# Designing a minibinder for a COQ10 START domain protein

The target is the coenzyme Q-binding protein COQ10 START domain-containing protein from unclassified Candidatus Rokubacteria.

Target sequence: MPAYTVTLPVAAEPAHVWAFVNDYANWADLFPGYQGHRLAPDGRSVWTIKGDLGMFARLVEVEVGVIVGDGSEGARFTVKGLTEKVQAEGAFLTRPLGPGRAELTFVLDVRAGGAMAPMINALLRPALPRMMEGFARSLVTRIESGEVEVPG

Starting binder sequence: SPAASLLAALLFFSSDFSRKAEPYARRRGISAEEVIRRIPRRLRGDDGDRRRLRRDDDDEEDEEIFRELIALFEDFQRAARRLLRLLQ

Predicted complex (target, then binder):
């Protein structure tokens, strides 16, 4: 399964972009089907995602782990289905472009297991880039307009 | 986006389908992958495996499970076609 990458400019301070993406609570609800998450004592979180298959709605739980990065590169994370054979590795990477300007790169590598994997791979190739572009645009919009960090 | 939501649902479906197929596969001594390969053959009427006849209640229960798996597979195909249309 190939990894997919989306890169967008962000009209925000690089440090703000970095801090934003390093706290997934800031962007978890942008994920399609997101219903909520809870924290486990070990720092991993469990997310509930709603999948809609026509007449059926499925609630699935995935475990999200944050891989500690250094302070200049953004956040890396893993996703593992608790009941499904689905896993992913992802990253948000930030690069300064100057005062008030940064570049955000979103990387995602999704792997579905089981006998349906060939059929899923055929769908991922055309679909994943569009899904990631939409998510990344929503994230940038939220960073640029939704994060007012004015101290008291 | 509707396409992203549908793709996510299809990814989770693939694992759930495999888990539902496991008890049937175990009783038949085959892999879950082989169960899935047999669905298109059954839908086309290709019954190469019928030559091994079974006539007990286990066979009837297994056929019911297999029919349920066929229905789920058809739901998957409909959702996949919907996804591909949304990408047009």
């Amino acid at each position: 399964m190939p990894a997919y990458t989306v890169t967008l400019p962000v009209a925000a301070e690089p440090a703000h972009v970095w801090a934003f993406v390093n706290d997934y609570a800031n962007w978890a609800d942008l994920f399609p089907g997101y219903q909520g998450h809870r924290l486990a004592p070990d720092g991993r979180s469990v997310w509930t995602i709603k999948g809609d298959l026509g007449m059926f709605a499925r609630l699935v739980e995935v475990e999200v782990g944050v891989i500690v990065g250094d302070g200049s590169e953004g956040a890396r994370f893993t996703v593992k289905g608790l009941t499904e054979k689905v896993q992913a590795e992802g990253a948000f990477l930030t690069r300064p472009l100057g005062p008030g300007r940064a570049e955000l790169t979103f990387v995602l590598d999704v792997r579905a297991g089981g006998a349906m994997a060939p059929m899923i791979n055929a769908l991922l190739r055309p679909a994943l880039p569009r899904m990631m572009e939409g998510f990344a645009r929503s994230l940038v919009t939220r960073i640029e307009s939704g994060e007012v960090e004015v101290p008291g | 986006s509707p396409a992203a939501s549908l793709l996510a649902a299809l990814l989770f479906f693939s694992s759930d389908f495999s888990r539902k197929a496991e008890p049937y596969a175990r009783r038949r001594g085959i892999s879950a992958e082989e169960v899935i390969r047999r669905i298109p053959r059954r839908l086309r009427g290709d019954d190469g495996d019928r030559r091994r006849l079974r006539r007990d209640d286990d066979d009837e229960e297994d056929e019911e499970i297999f029919r349920e798996l066929i229905a789920l597979f058809e739901d998957f195909q409909r959702a996949a076609r919907r996804l591909l249309r949304l990408l047009q």

All structures and outcomes here are computed predictions, untested by experiment.

## Round 1

In the starting design, the first baseline, binder R19 sits near the like-charged target R58, and binder L86 grazes target R130. Does R19V+L86E improve predicted affinity?

Result: No, predicted affinity drops, and the baseline stays. Neither new residue keeps a steady target contact, and the binder shifts position. Any relief of charge repulsion is apparently outweighed.

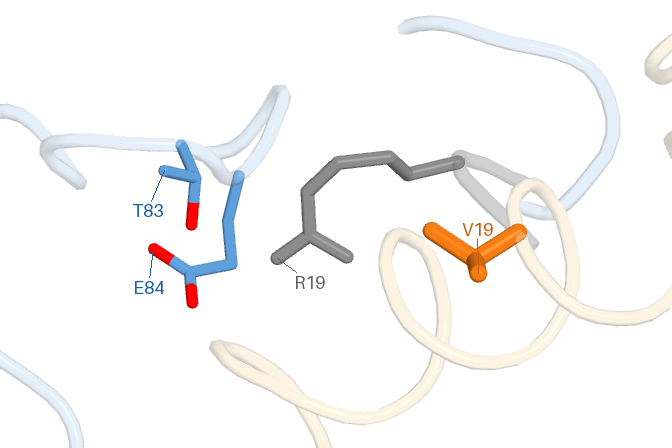
R19V near target T83 and E84, with the old side chain gray, the new one orange and target residues blue. Only one of the repeated predictions is pictured each time, with dashes for its possible hydrogen bonds; the text goes by what most predictions agree on, which may be fewer bonds.

## Round 2

Binder L11 rests against target L124, and binder D16 forms a salt bridge with target R58. After L11M+D16I, is the binder predicted to bind more or less avidly?

Result: Far less avidly, by prediction, so the baseline stands. The binder cannot be placed reliably. Flexible methionine may fit poorly, and isoleucine cannot form the salt bridge.

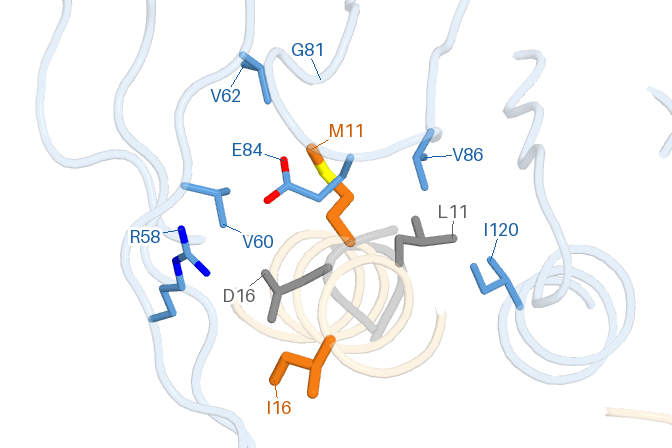
L11M+D16I, with target R58, V60, E84, V86 and I120.

## Round 3

Binder L10 touches target L53, and binder S15 meets target E84 and the K85 backbone. Binder F76 lies against target M116, M119, I120 and L123. Would you expect L10F+S15R+F76Y to help engagement?

Result: No, it is expected to hinder engagement severely, and is dropped. No dependable binding arrangement emerges. All three mutations add bulk, which may crowd the interface.

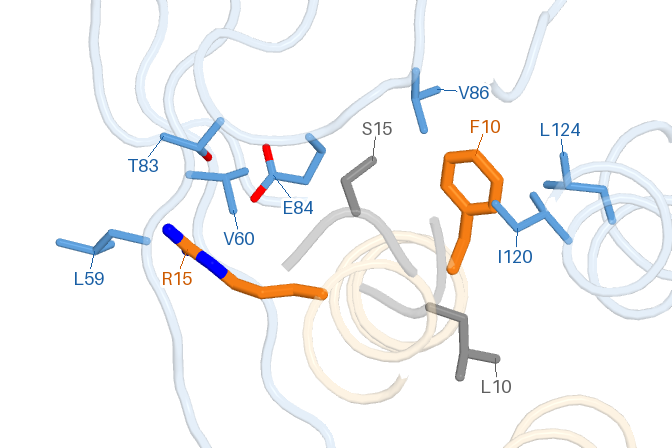
S15R and L10F, with target T83, E84, V86, I120 and L124.

## Round 4

Binder L10 contacts target L53, and binder A80 contacts target L123. Does L10V+A80V raise modelled affinity?

Result: No, modelled affinity falls sharply, and the baseline is kept. The binder's position becomes uncertain. Valine branches close to the backbone and may unsettle either helix 1 or helix 4.

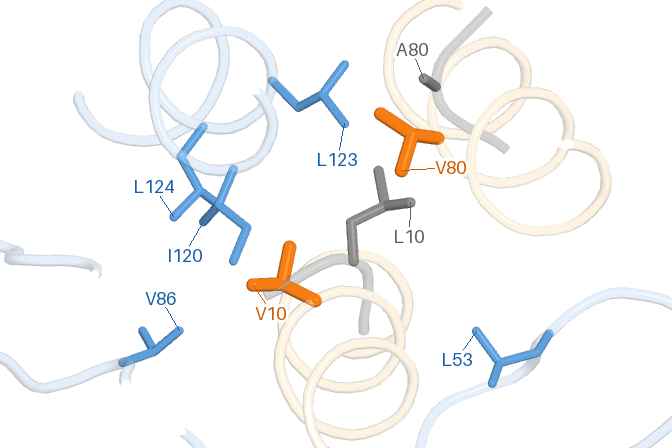
L10V+A80V, with target L53, I120, L123 and L124.

## Round 5

Binder L7 nestles against target L124, A127 and M131, while binder F76 covers the target's hydrophobic patch around M119. Does L7Y+F76Y make predicted binding more or less avid?

Result: Much less avid in the prediction, so neither is retained. No trustworthy complex forms. Burying a tyrosine hydroxyl against either nonpolar surface could be costly.

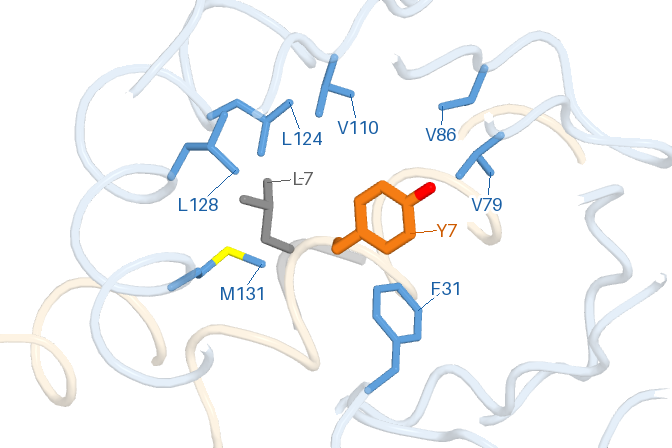
L7Y, with target F31, L124, L128 and M131.

## Round 6

Binder L6 only brushes target D52, whereas binder F76 lies on target M116, M119, I120 and L123. Should L6F+F76L help the binder engage?

Result: No, predicted engagement suffers greatly, and the baseline holds. The binder finds no clear placement. Leucine may cover the patch less fully than phenylalanine, though L6F could also contribute.

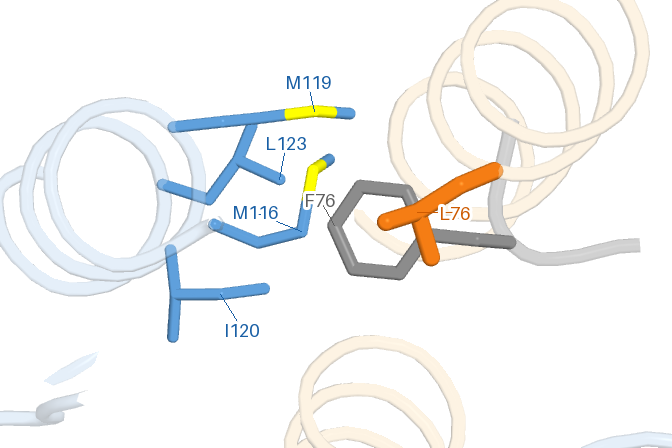
F76L, with target M116, M119, I120 and L123.

## Round 7

Binder I36, in helix 2, touches target A115 and M116. Binder R51, in helix 3, has no lasting target contact. Does I36V+R51D improve computed affinity?

Result: Yes, computed affinity improves, making this the baseline. V36 keeps the same partners, and D51 stays unengaged. Binder E22 gains a salt bridge with target K85, binder L11 trades target L124 for V86, and some other helix 1 contacts lapse. The benefit may come from this indirect resettling.

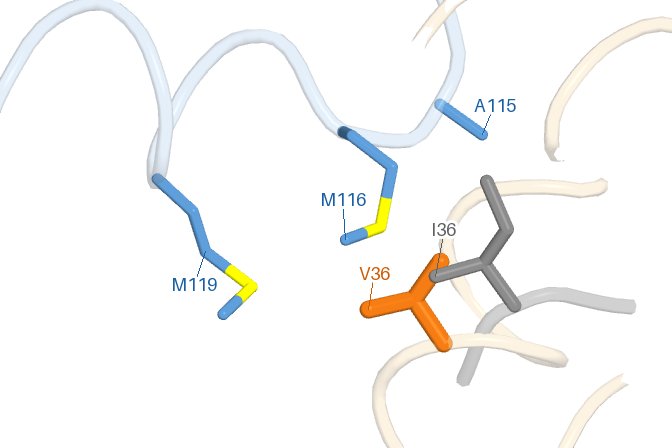
I36V, with target A115, M116 and M119.

## Round 8

Binder A4 sits against target P32 and M131, and binder L83 against target L123. After A4Y+L83R, is modelled binding more or less avid?

Result: Far less avid, as modelled, so both are discarded. Y4 now touches target D52, while R83 contacts target L53 and hydrogen-bonds to the D52 backbone. Binder E22 loses its salt bridge. The changed partners suggest that added bulk or charge displaces the binder.

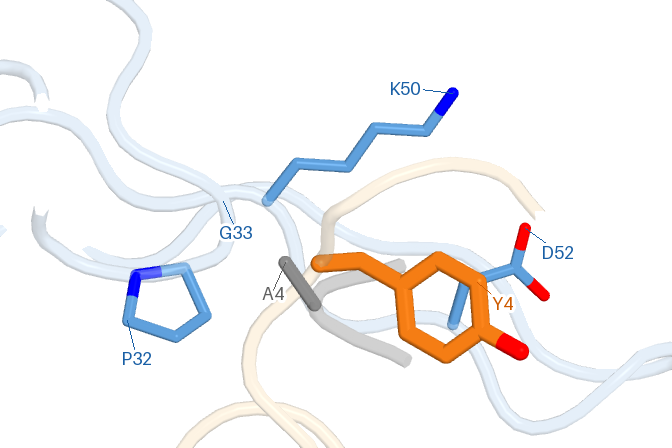
A4Y, with the old binder laid onto the new pose, near target P32, G33, K50 and D52.

## Round 9

Binder F17 contacts target A115 and M116. Binder L87 lies against target P126, A127 and R130, with a backbone hydrogen bond to R130. Would you expect F17Y+L87E to aid engagement?

Result: No, engagement is expected to be much poorer, and the baseline remains. The binding geometry is unresolved. Both mutations add polarity at largely nonpolar contacts, a plausible cause.

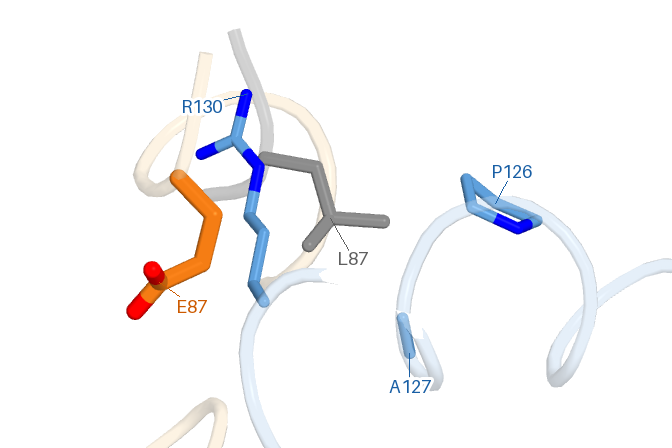
L87E, with target P126, A127 and R130.

## Round 10

Binder L10 now skims target I120 and L123, and binder F17 leans on target A115 and M116. Does L10V+F17Q increase predicted affinity?

Result: No, predicted affinity drops steeply, and neither is kept. No convincing pose appears. Lost aromatic packing or a less stable helix 1 could be responsible.

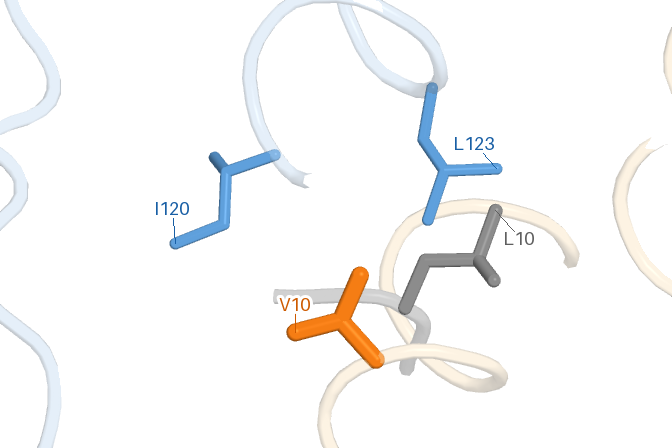
L10V, with target I120 and L123.

## Round 11

Binder F76 covers the target patch around M119, and binder L87 meets target P126, A127 and R130. With F76V+L87F, is computed binding more or less avid?

Result: Computed binding is far less avid, leaving the baseline in place. The binder's location is unclear. Valine may leave a gap, while phenylalanine may overfill the leucine's site.

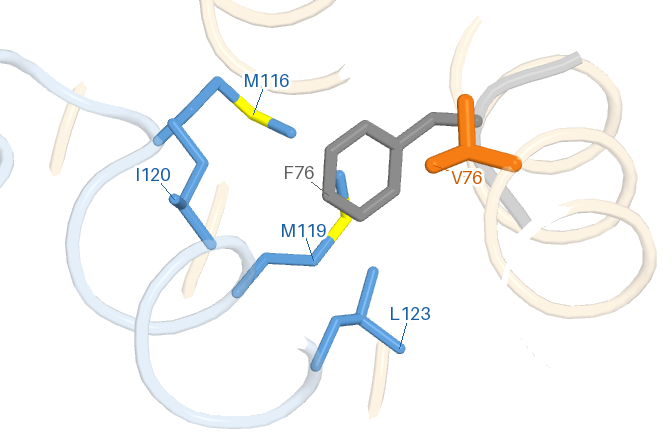
F76V, with target M116, M119, I120 and L123.

## Round 12

Binder L11 contacts target V86 and I120, and binder F12 contacts target G51, R58, V60 and E84. Is L11Q+F12M likely to help engagement?

Result: No, it is predicted to hinder engagement and is set aside. M12 keeps the same partners, but Q11 makes only glancing contacts, and binder L87 loses target P126. Weaker hydrophobic packing at position 11 seems the likelier cause.

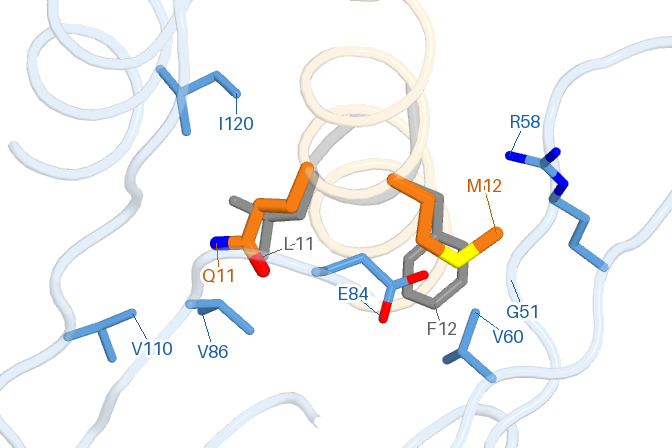
L11Q+F12M, with target G51, R58, V60, E84, V86 and I120.

## Round 13

Binder S5 lightly touches target P32 and D52, and binder F17 rests on target A115 and M116. Does S5A+F17S improve modelled affinity?

Result: No, modelled affinity is far lower, and the baseline stays. The complex is too uncertain to interpret. Serine probably cannot replace the ring's packing, although S5A is not tested alone.

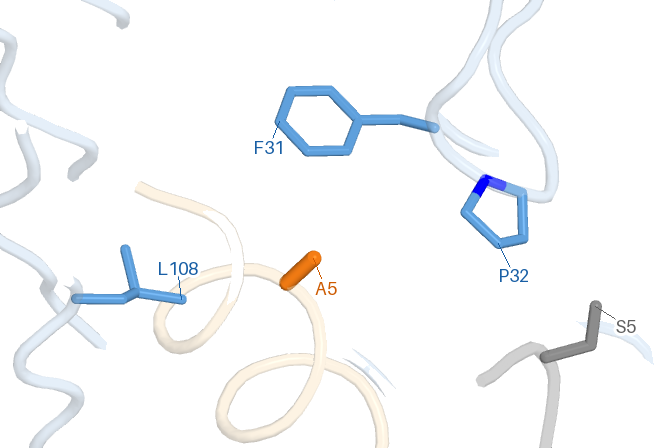
S5A, with the variant laid onto the earlier design's pose, near target F31, P32 and L108.

## Round 14

Binder A3 scarcely reaches target M131, while binder F12 meets target G51, R58, V60 and E84. After A3I+F12Y, is predicted binding more or less avid?

Result: More avid, by prediction, and this becomes the baseline. I3 lies against target R130 and M131, and Y12 against target L53 and R58. Binder L7 and L10 gain contacts with target A127 and L123, respectively. Fuller hydrophobic packing may outweigh losing binder D16's salt bridge and binder V36's contact with target M116.

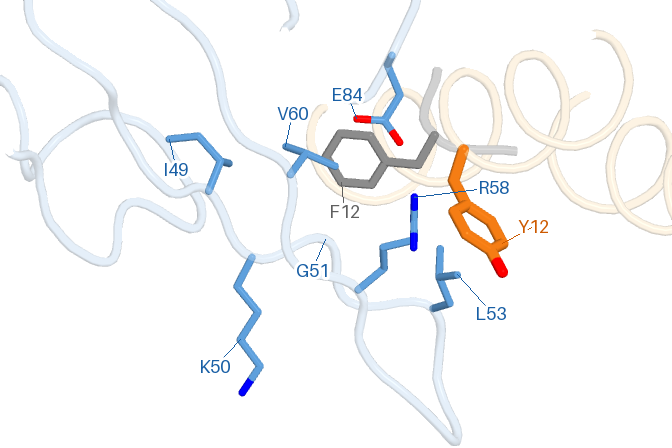
F12Y, with target G51, L53, R58, V60 and E84.

## Round 15

Neither binder L6 nor D75 consistently touches the target. Would you expect L6I+D75E to help engagement?

Result: No, predicted engagement seems unaffected, so the baseline is unchanged. Both new residues remain unengaged, which probably explains the tolerance, although binder L86 gains a backbone hydrogen bond to target R130.

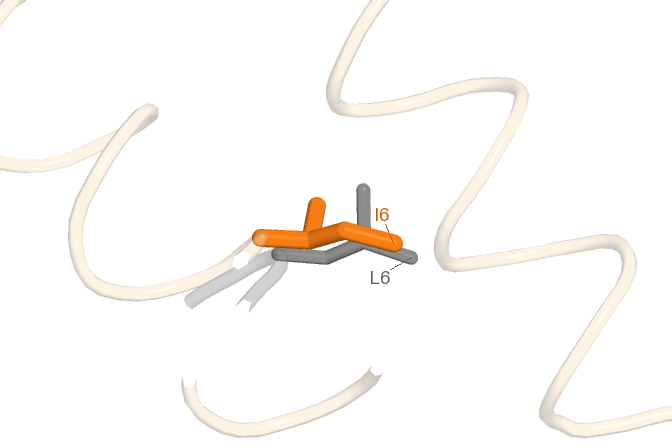
L6I, with no target residue close enough to draw.

## Round 16

Binder A8 grazes target G51, binder S14 contacts target M116 and I120, and binder S18 hydrogen-bonds to the target A115 backbone. Does A8I+S14A+S18D improve computed affinity?

Result: Yes, computed affinity rises, and all three join the baseline. I8 settles against target G51, and A14 retains target M116. D18 keeps the hydrogen bond, touches target G114 and forms a salt bridge with target K85. The new charge pair and packing may outweigh the losses, which include binder L10 and F76 leaving target L123.

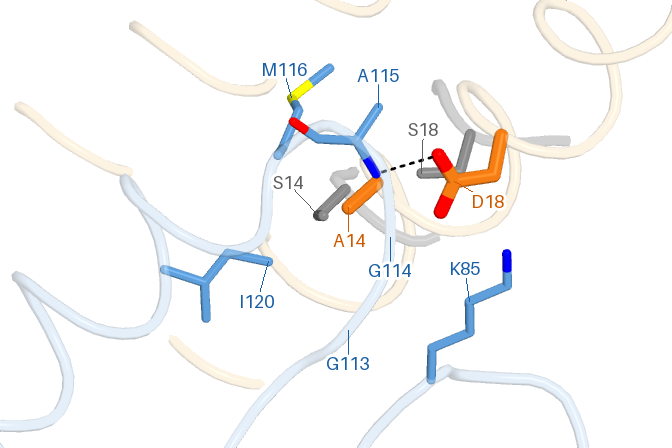
S18D and S14A, with target K85, G114, A115, M116 and I120.

## Round 17

Binder D16 and E63 have no stable target contact, and the backbone of binder L86 hydrogen-bonds to target R130. After D16Q+E63V+L86V, is modelled binding more or less avid?

Result: Apparently neither; modelled binding looks unchanged, and the baseline stands. Q16 and V63 remain unengaged, and V86 just brushes target R130. These side chains probably contribute little here.

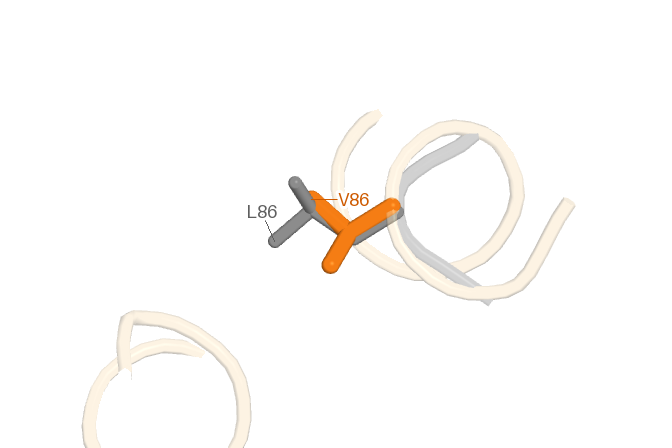
L86V, with no target residue near enough to show.

## Round 18

Binder I8 rests on target G51, and binder Y12 on target R58. Should I8Q+Y12E help the binder engage?

Result: No, predicted engagement is about the same, so neither is adopted. Q8 keeps target G51, and E12 contacts target R58 and V60. Binder D16 regains its salt bridge with R58, while binder S5 loses target D52. This partly charged surface appears to accept polar partners.

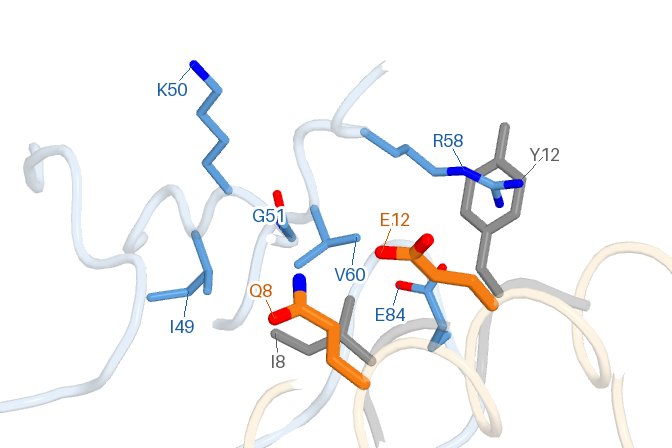
I8Q+Y12E, with target G51, R58, V60 and E84.

## Round 19

Binder E33 contacts target A115, and binder R82 skims target L53. Does E33I+R82K improve predicted affinity?

Result: No, predicted affinity is steady, and the baseline is kept. I33 only grazes target A115, K82 has no lasting partner, and binder A9 gains target L53. Both mutated positions seem peripheral.

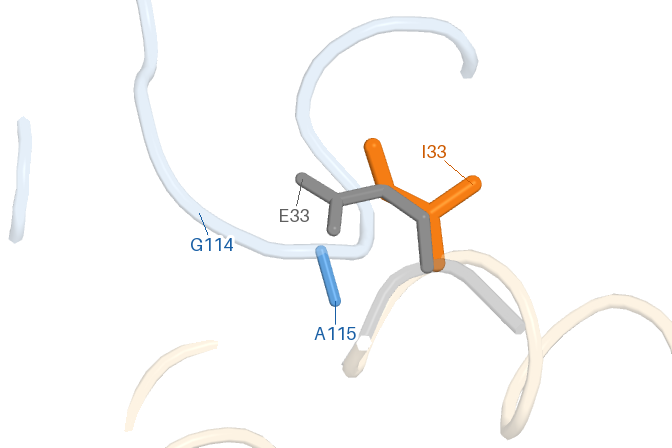
E33I, with target G114 and A115.

## What this target wants from a binder

The best design comes from round 16 and carries A3I+A8I+F12Y+S14A+S18D+I36V+R51D. It is predicted to bind far better than the start, with a confidently modelled interface.

Final binder sequence: SPIASLLIALLYFASDFDRKAEPYARRRGISAEEVVRRIPRRLRGDDGDRDRLRRDDDDEEDEEIFRELIALFEDFQRAARRLLRLLQ

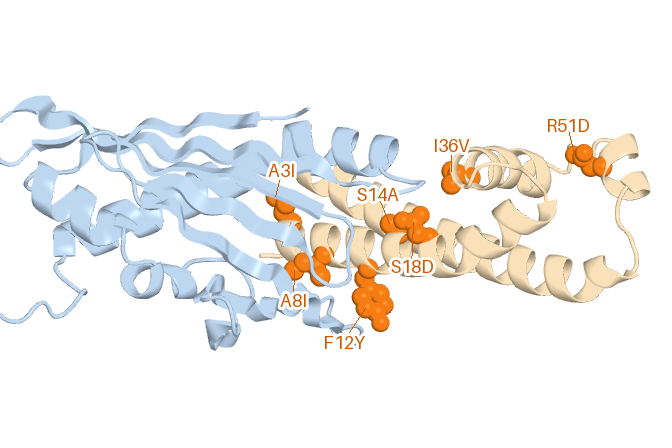
The whole final complex, with the target pale blue, the binder pale orange and side chains that differ from the start as orange spheres.

The predictions favor a hydrophobic face built from binder helices 1 and 4. Binder F17, F73 and F76 gather around target M116, and binder L11 meets target V86 and I120. Binder I3, L7, L83, L84 and L87 supply aliphatic side chains along the target's helical stretch from L123 to M131. Small alanines at binder positions 4 and 14 fit against target P32 and M116, respectively.

Among polar contacts, the predictions favor aspartate at binder position 18, paired with target K85, and retain serines at 5 and 15 that hydrogen-bond to the target backbone. Binder positions 8, 12, 16, 33, 82 and 86 appear more permissive in the final design.

Combinations that replace binder L10, L11, F17 or F76 are consistently disfavored, even when the replacement is hydrophobic. So are those adding bulk or charge at binder positions 4, 7, 15, 80, 83 or 87. Because mutations always come in groups, each positional preference is an inference. Overall, the predictions favor preserving the central leucines and phenylalanines while adding packing and complementary charge around them.